We start with a 64-residue minibinder that lays two helices against its target, a PadR family transcriptional regulator. All the structures and binding effects we will discuss are computed, and none has been measured.

The target sequence is: MSGCATPLDNRQERPVPFWRTPRGGQVTKSRTDLLQGTLDLLVLKTLSTGARHGWGISQRIHQMSKDVLQVNQGSLYPALHRLEQQGWIRARWGKSENNRQAKYYELTPRGRRQLDEEIENWVRLSTAVAGIVEV

The starting design is: QPSPFTRRQLILMQRGANYRADAIAHAIEENPDPEFEKSGQARIAELKVLDEELAALIRAAPPD

Modelled complex:
Amino acid sequence: MSGCATPLDNRQERPVPFWRTPRGGQVTKSRTDLLQGTLDLLVLKTLSTGARHGWGISQRIHQMSKDVLQVNQGSLYPALHRLEQQGWIRARWGKSENNRQAKYYELTPRGRRQLDEEIENWVRLSTAVAGIVEV
Amino acid sequence: QPSPFTRRQLILMQRGANYRADAIAHAIEENPDPEFEKSGQARIAELKVLDEELAALIRAAPPD
Repeated sequence: MSGCATPLDNRQERPVPFWRTPRGGQVTKSRTDLLQGTLDLLVLKTLSTGARHGWGISQRIHQMSKDVLQVNQGSLYPALHRLEQQGWIRARWGKSENNRQAKYYELTPRGRRQLDEEIENWVRLSTAVAGIVEV
Repeated sequence: QPSPFTRRQLILMQRGANYRADAIAHAIEENPDPEFEKSGQARIAELKVLDEELAALIRAAPPD
């Protein structure tokens, strides 16, 4: 029964968009898509140990989450812009020790304070949720 | 001369330039061939100029 474009070929020939959910909407999958506020927190966290260029930020999130979390370019660069507009990060062009140029992002002092607040809020929320789920 | 683009459009262009520069920087790290690195660094230098020009246009653009 080959319908329009045969179901198997359609499924195999184009990637499943990250915005599809298990419930059939255009919303995010739990494994691959991050809520905006959560992504912002993770970006700030990766920058707490030093300046990074954009690929370095996404790679660090993959590494720290043991590849559970996936950050795509469609989400990362809007997040960097939001955080920069808030004054929580700043960008600069710089060179690595190998004399390779890239655009680096780093926390501002305001961004470090915001990170500390967001971590505290996250811990409080996650502890509350865990308590409910364990009952 | 005023830009024909809105502030939002300029920001989207800047994000694209930043993504491209970052992708090239990553590719050089993964493949440190001298010829590839030379051409990639030249492209990154062009994207840096574009980024700085877009930053100036964004600062001058009226808020959306």

Along the binder's first helix, I11, R15, N18 and Y19 cover a patch formed by target Q73, Y77, P78 and H81, while D22, H26 and E29 gather around target H53, G54 and W55. The second helix follows the target's strands, with a salt bridge at each end of the contact: binder E37 to target R100, and binder D51 to target K103. Each round mutates the best binder so far, which we call the reference, and is judged against it.

Round one is E37→Q/K48→R. E37 pairs with target R100, and K48 rests against target W93 and Q101. The variant is predicted to bind far worse and cannot be placed reliably. Losing the salt bridge is a plausible cause, though we cannot separate the two mutations.

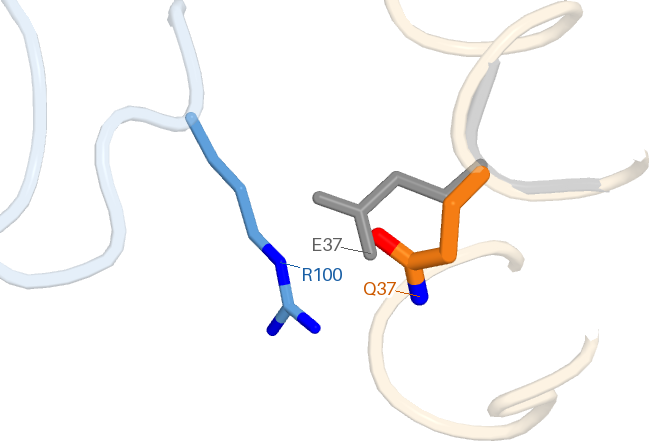
E37→Q is overlaid on the reference pose beside target R100, with the old side chain gray, the new one orange and the target blue. These views use one predicted model apiece and draw its polar contacts as dashes; some don't hold up in repeat predictions, and the text doesn't count them.

Round two tries I11→N/D51→E. I11 touches target H81, while D51 hydrogen-bonds to target W93 and pairs with target K103. This scores far below the reference. Its pose is uncertain, but asparagine may give up useful nonpolar contact, or the longer acid may overshoot its partners.

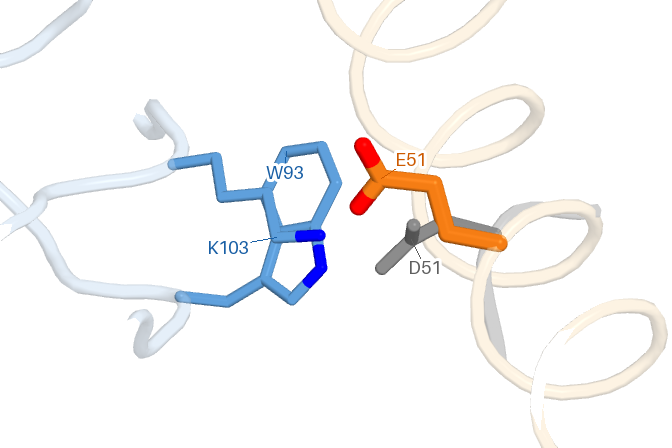
D51→E is laid onto the reference pose near target W93 and K103.

In round three, D51→R/E52→W changes the same aspartate and a neighbour that only grazes target W93. Predicted binding is much worse, with no dependable placement. Arginine would put a positive charge beside target K103, presumably turning attraction into repulsion, and the tryptophan's bulk could contribute.

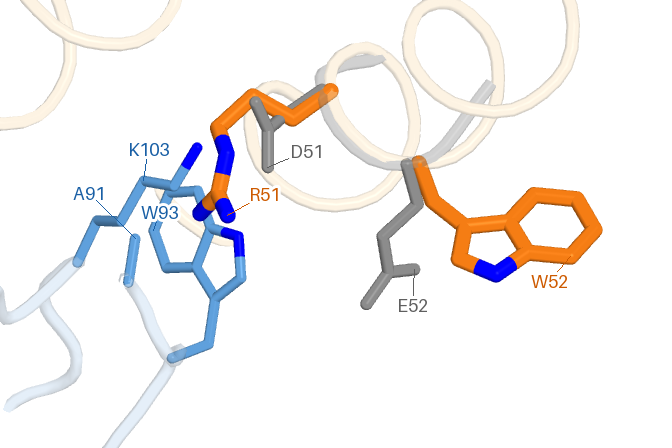
D51→R/E52→W is superimposed on the reference pose with target A91, W93 and K103.

Round four takes us to the first helix with D22→H/H26→L. D22 hydrogen-bonds to target H53 and Y77 and to the backbone of target G54 and W55. H26 also hydrogen-bonds to that tryptophan. The pair scores far below the reference and yields no trustworthy pose. A small carboxylate suits backbone amides well, so histidine may be unable to rebuild this network.

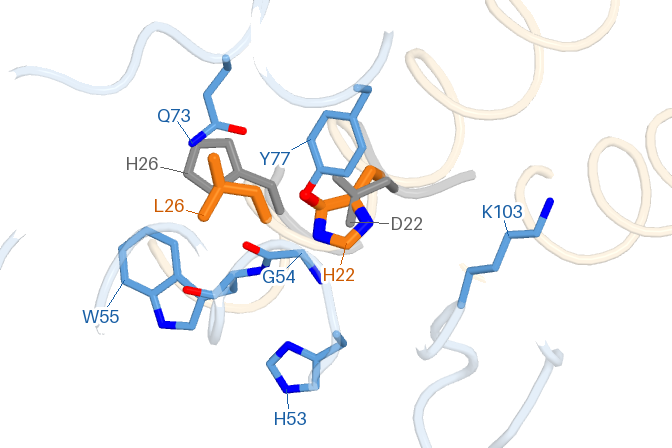
D22→H/H26→L appears among target H53, G54, W55 and Y77.

Round five, D22→L/E37→Y, replaces that aspartate along with the glutamate facing target R100. This design is predicted to bind much worse. We have no reliable contacts to inspect, but leucine's side chain cannot hydrogen-bond and tyrosine cannot keep the salt bridge, and either loss could matter.

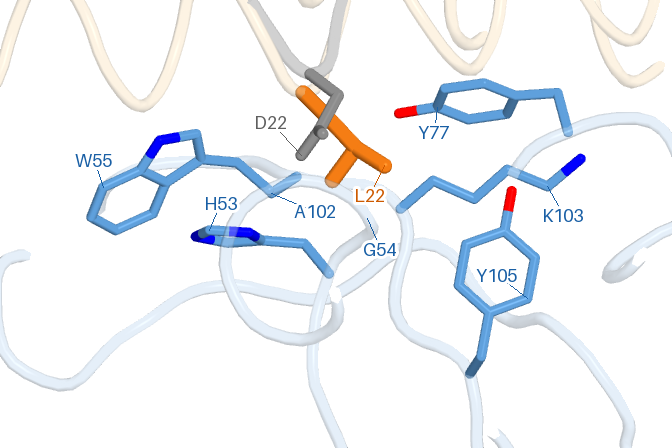
D22→L is overlaid on the reference pose near target H53, G54, W55 and Y77.

Round six makes one mutation, E29→Q, where the glutamate hydrogen-bonds to target H53. It scores far below the reference, and the pose becomes uncertain. Since glutamine keeps nearly the same shape, the charge probably matters, perhaps because target R100 lies nearby.

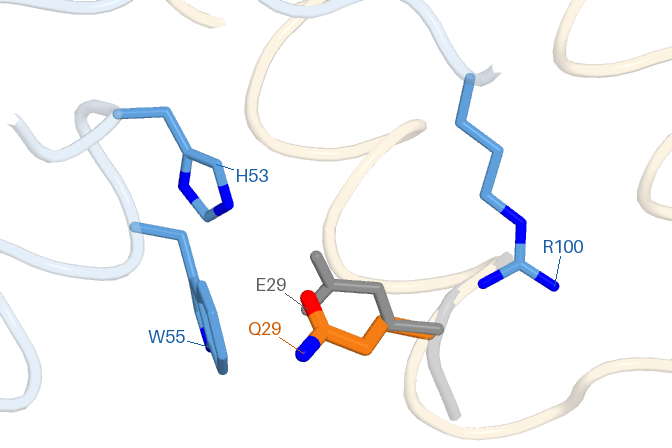
E29→Q is shown with target H53, W55 and R100.

Round seven brings A45→Q/K48→W. A45 just brushes target Q101, and K48 lies against target W93 and Q101. The variant is predicted to bind worse. Q45 remains marginal and W48 touches the same partners as the lysine, so the contacts do not explain the decline.

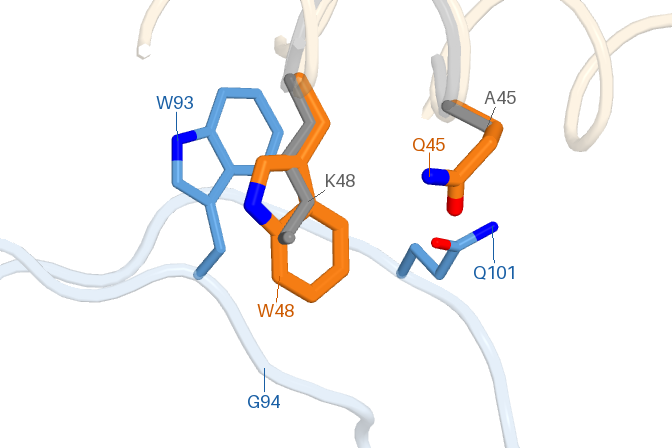
A45→Q/K48→W is drawn beside target W93, G94 and Q101.

In round eight, R15→D replaces an arginine lying across target Y77 and P78. This scores above the reference and takes its place. D15 keeps only the contact with target Y77. Elsewhere, binder A21 leaves target W93, and binder D22 loses its hydrogen bonds to target H53 and the W55 backbone. Those losses hardly explain a gain. Perhaps the long, positive arginine is simply a poor match for this patch.

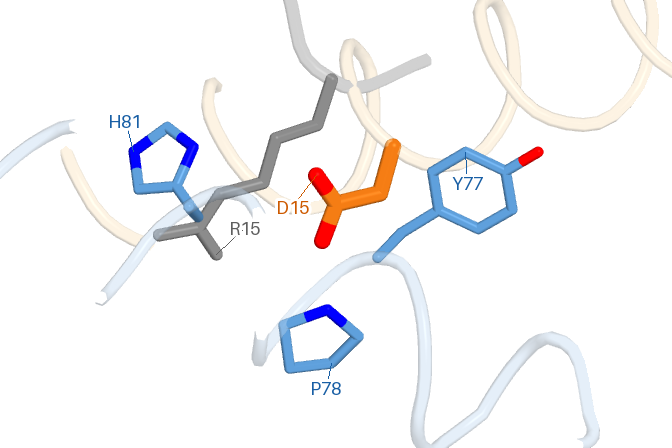
R15→D is seen against target Y77, P78 and H81.

Carrying D15 forward, round nine tests D51→E/E52→A. D51 still engages target W93 and K103, while E52 hardly reaches that tryptophan. The result falls far below the reference, without a credible pose. Every replacement of D51 so far has fared badly, suggesting that both length and charge matter, although each has come with a second mutation.

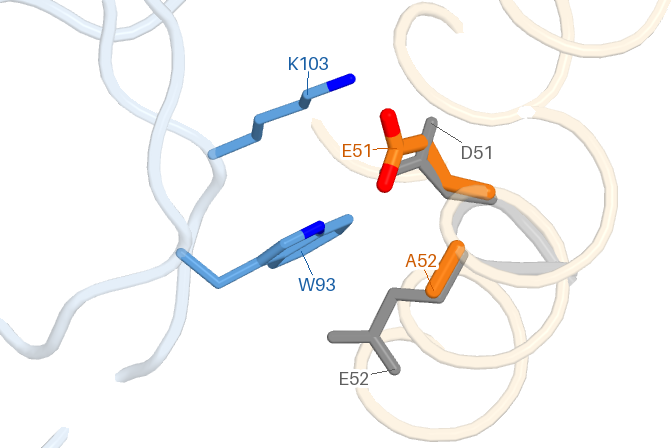
D51→E/E52→A is laid onto the reference pose beside target W93 and K103.

Round ten combines N18→Q/E37→Y. Here N18 rests on target Y77, and E37 pairs with target R100. Binding is predicted to be far worse, and the placement is unresolved. The missing salt bridge is again a suspect, as is the extra length at binder position 18.

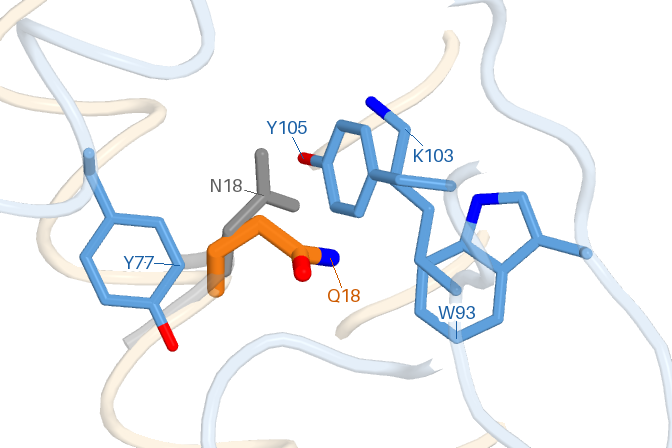
N18→Q is shown among target Y77, W93, K103 and Y105.

Round eleven is Q14→Y/K48→M. Q14 scarcely reaches target K103, and K48 contacts target W93 and Q101. The design is predicted to bind better, so both mutations enter the reference. Y14 now leans on target H81 and hydrogen-bonds to target E84 and K103, while M48 stays against target W93. Binder D15 and A21 regain target P78 and W93, respectively, and binder N18 hydrogen-bonds to target K103. Tyrosine offers a ring for packing and a hydroxyl for polar partners, which could explain the gain, but methionine may share the credit.

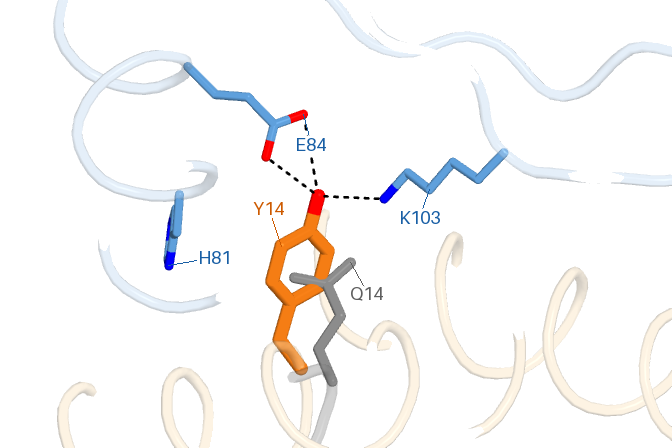
Q14→Y appears with target H81, E84 and K103.

Round twelve, R8→T, changes a residue with no persistent target contact. It scores about level with the reference, which we keep. Threonine makes no lasting contact either, as we might expect outside the interface.

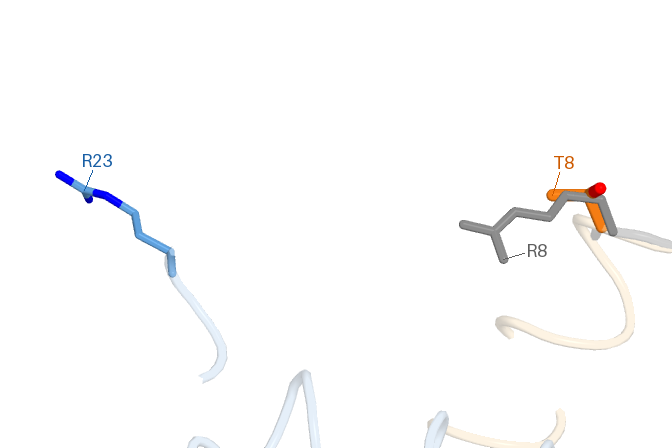
R8→T is drawn with target R23.

In round thirteen, N18→W replaces an asparagine that touches and hydrogen-bonds to target K103. The variant scores far below the reference and has no reliable pose. Tryptophan probably crowds this site, and a preference for a small polar residue would also fit the earlier glutamine result.

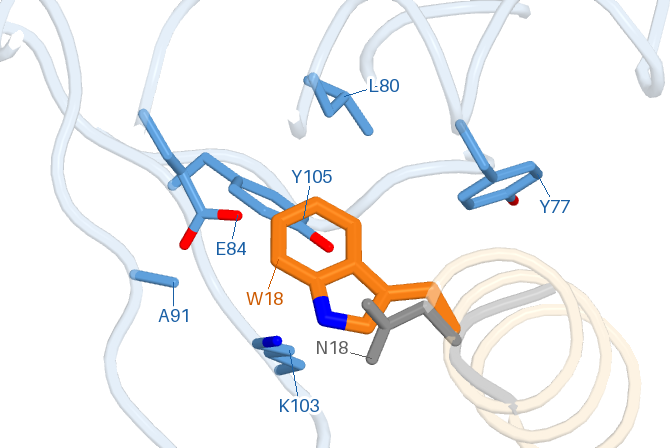
N18→W is superimposed on the reference pose amid target Y77, L80, E84, K103 and Y105.

Round fourteen tries D15→F/Y19→R. D15 contacts target Y77 and P78, and Y19 contacts target Q73 and Y77. Predicted binding is essentially unchanged, and the reference stays. Both new residues keep those partners, and F15 also reaches target H81 as binder Y14 loses it. This may be an even trade, and it suggests that position 15 need not be acidic.

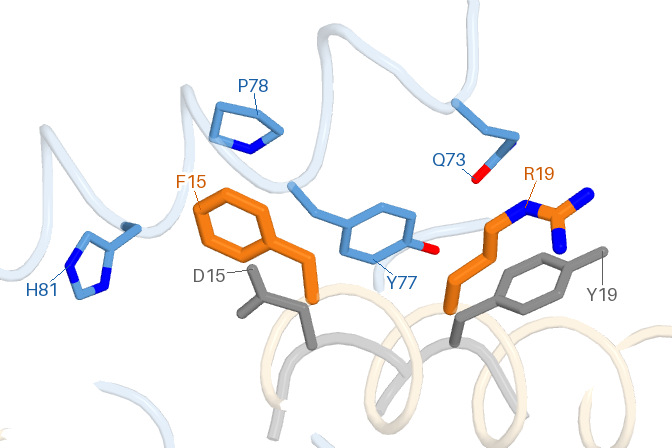
D15→F/Y19→R is shown against target Q73, Y77, P78 and H81.

Round fifteen pairs D15→Y/M48→R, changing the aspartate on target Y77 and P78 and the methionine on target W93. This is predicted to bind far worse. Y15 adds contact with target H81, and R48 adds a hydrogen bond to target Q101. However, binder Y14 loses target H81 and E84, and binder A21 loses target W93. Y15 may displace its neighbour, though arginine at 48 has now appeared in two large declines and could also be responsible.

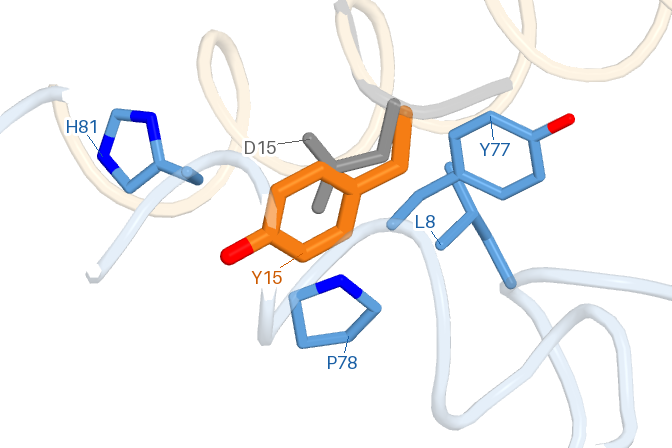
D15→Y is shown near target Y77, P78 and H81, with the old binder laid onto the new pose.

Round sixteen is Y14→K alone, at the tyrosine that meets target H81, E84 and K103. It scores below the reference. Lysine loses those interactions and sits close to the like charge of target K103. Binder D15 also leaves target P78, while binder N18 and D22 lose hydrogen bonds to target K103 and the W55 backbone, respectively. Both repulsion and the missing tyrosine probably contribute.

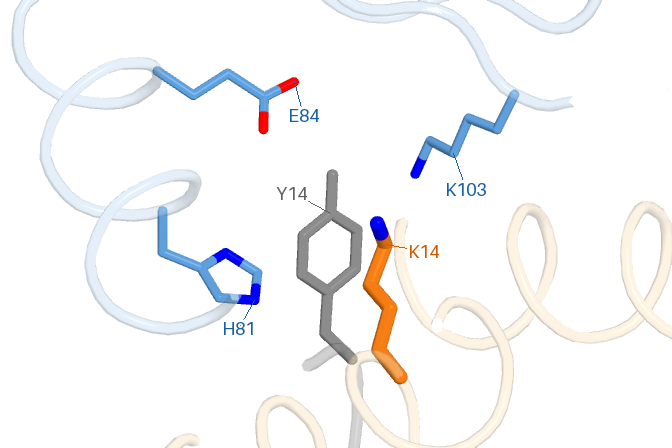
Y14→K is seen beside target H81, E84 and K103.

Round seventeen introduces A21→R/E29→P. A21 sits against target W93, while E29 now only skims target W55 and R100. The variant is predicted to bind much worse and cannot be positioned with confidence. Arginine may not fit in the alanine's space, and proline removes a charge while probably disturbing the helix.

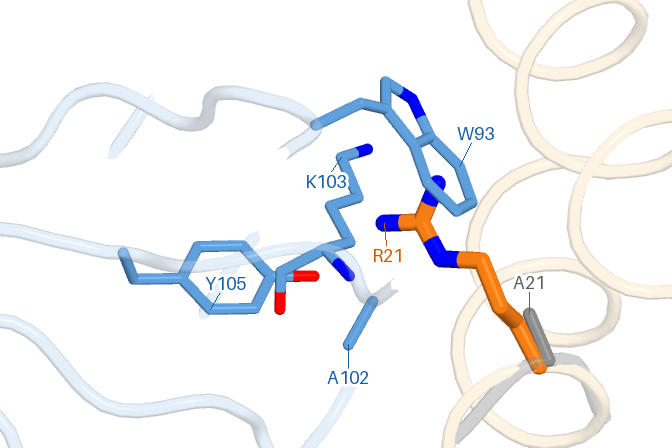
A21→R is overlaid on the reference pose with target W93, A102, K103 and Y105.

Round eighteen tests A25→F/H26→R. A25 lightly touches target Q101 and A102, and H26 rests on target W55. This scores above the reference, and both mutations are kept. F25 nestles among target H53, W55, S96, R100 and A102. R26 stays on target W55, joined by binder E30. In exchange, binder D22 loses its hydrogen bond to the target G54 backbone, and binder Q41 and I44 stop packing against target Q101. The phenyl ring likely fills space that alanine leaves open, though its effect is not isolated from the arginine's.

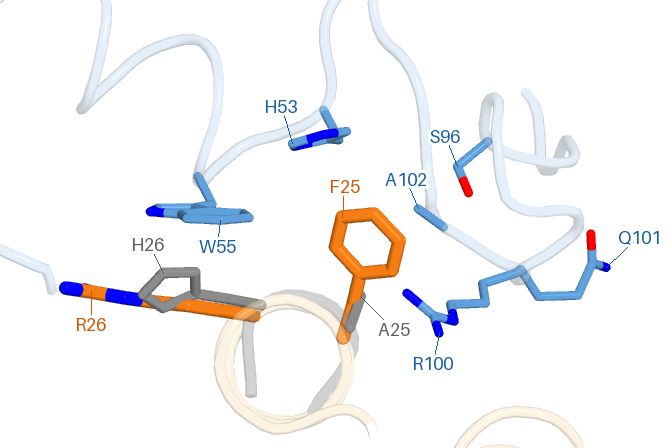
A25→F/H26→R appears among target H53, W55, S96, R100, Q101 and A102.

That gives us the best design, Q14→Y/R15→D/A25→F/H26→R/K48→M. It is predicted to bind far better than the start, with a confidently modelled interface.

Its sequence is: QPSPFTRRQLILMYDGANYRADAIFRAIEENPDPEFEKSGQARIAELMVLDEELAALIRAAPPD

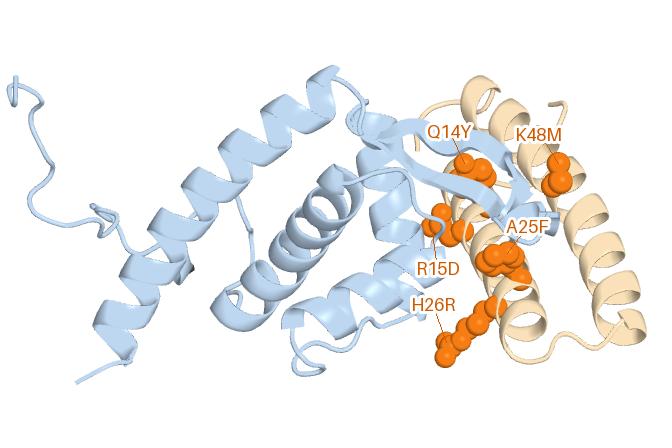
The whole final complex shows the target in pale blue and the binder in pale orange, with side chains that differ from the start as orange spheres.

So what does this target want from a binder? The predictions favor a framework of well-placed polar residues. Binder D22 hydrogen-bonds to target Y77 and the W55 backbone, binder D51 engages target W93 and K103, and the small amide of binder N18 meets that same lysine. Binder E29 and E37 both end up paired with target R100. Single mutations support N18 and E29 directly, while the case for D22, E37 and D51 rests on pairs.

Around that framework, the predictions favor a binder tyrosine at 14, reaching target H81, E84 and K103, and a phenylalanine at 25, beside target W55 and R100. These arrive with methionine at 48 against target W93 and arginine at 26 against target W55, whose separate contributions are unknown. Binder position 15 does better with aspartate than arginine, position 21 is probably best kept small, and position 8 appears tolerant.

They disfavor neutralizing the framework acids, lengthening binder D51, crowding binder positions 18 and 21, and bringing positive charge near target K103. Arginine at binder position 48 and proline at 29 also deserve caution, as does any added contact that costs a neighbouring residue its hydrogen bonds.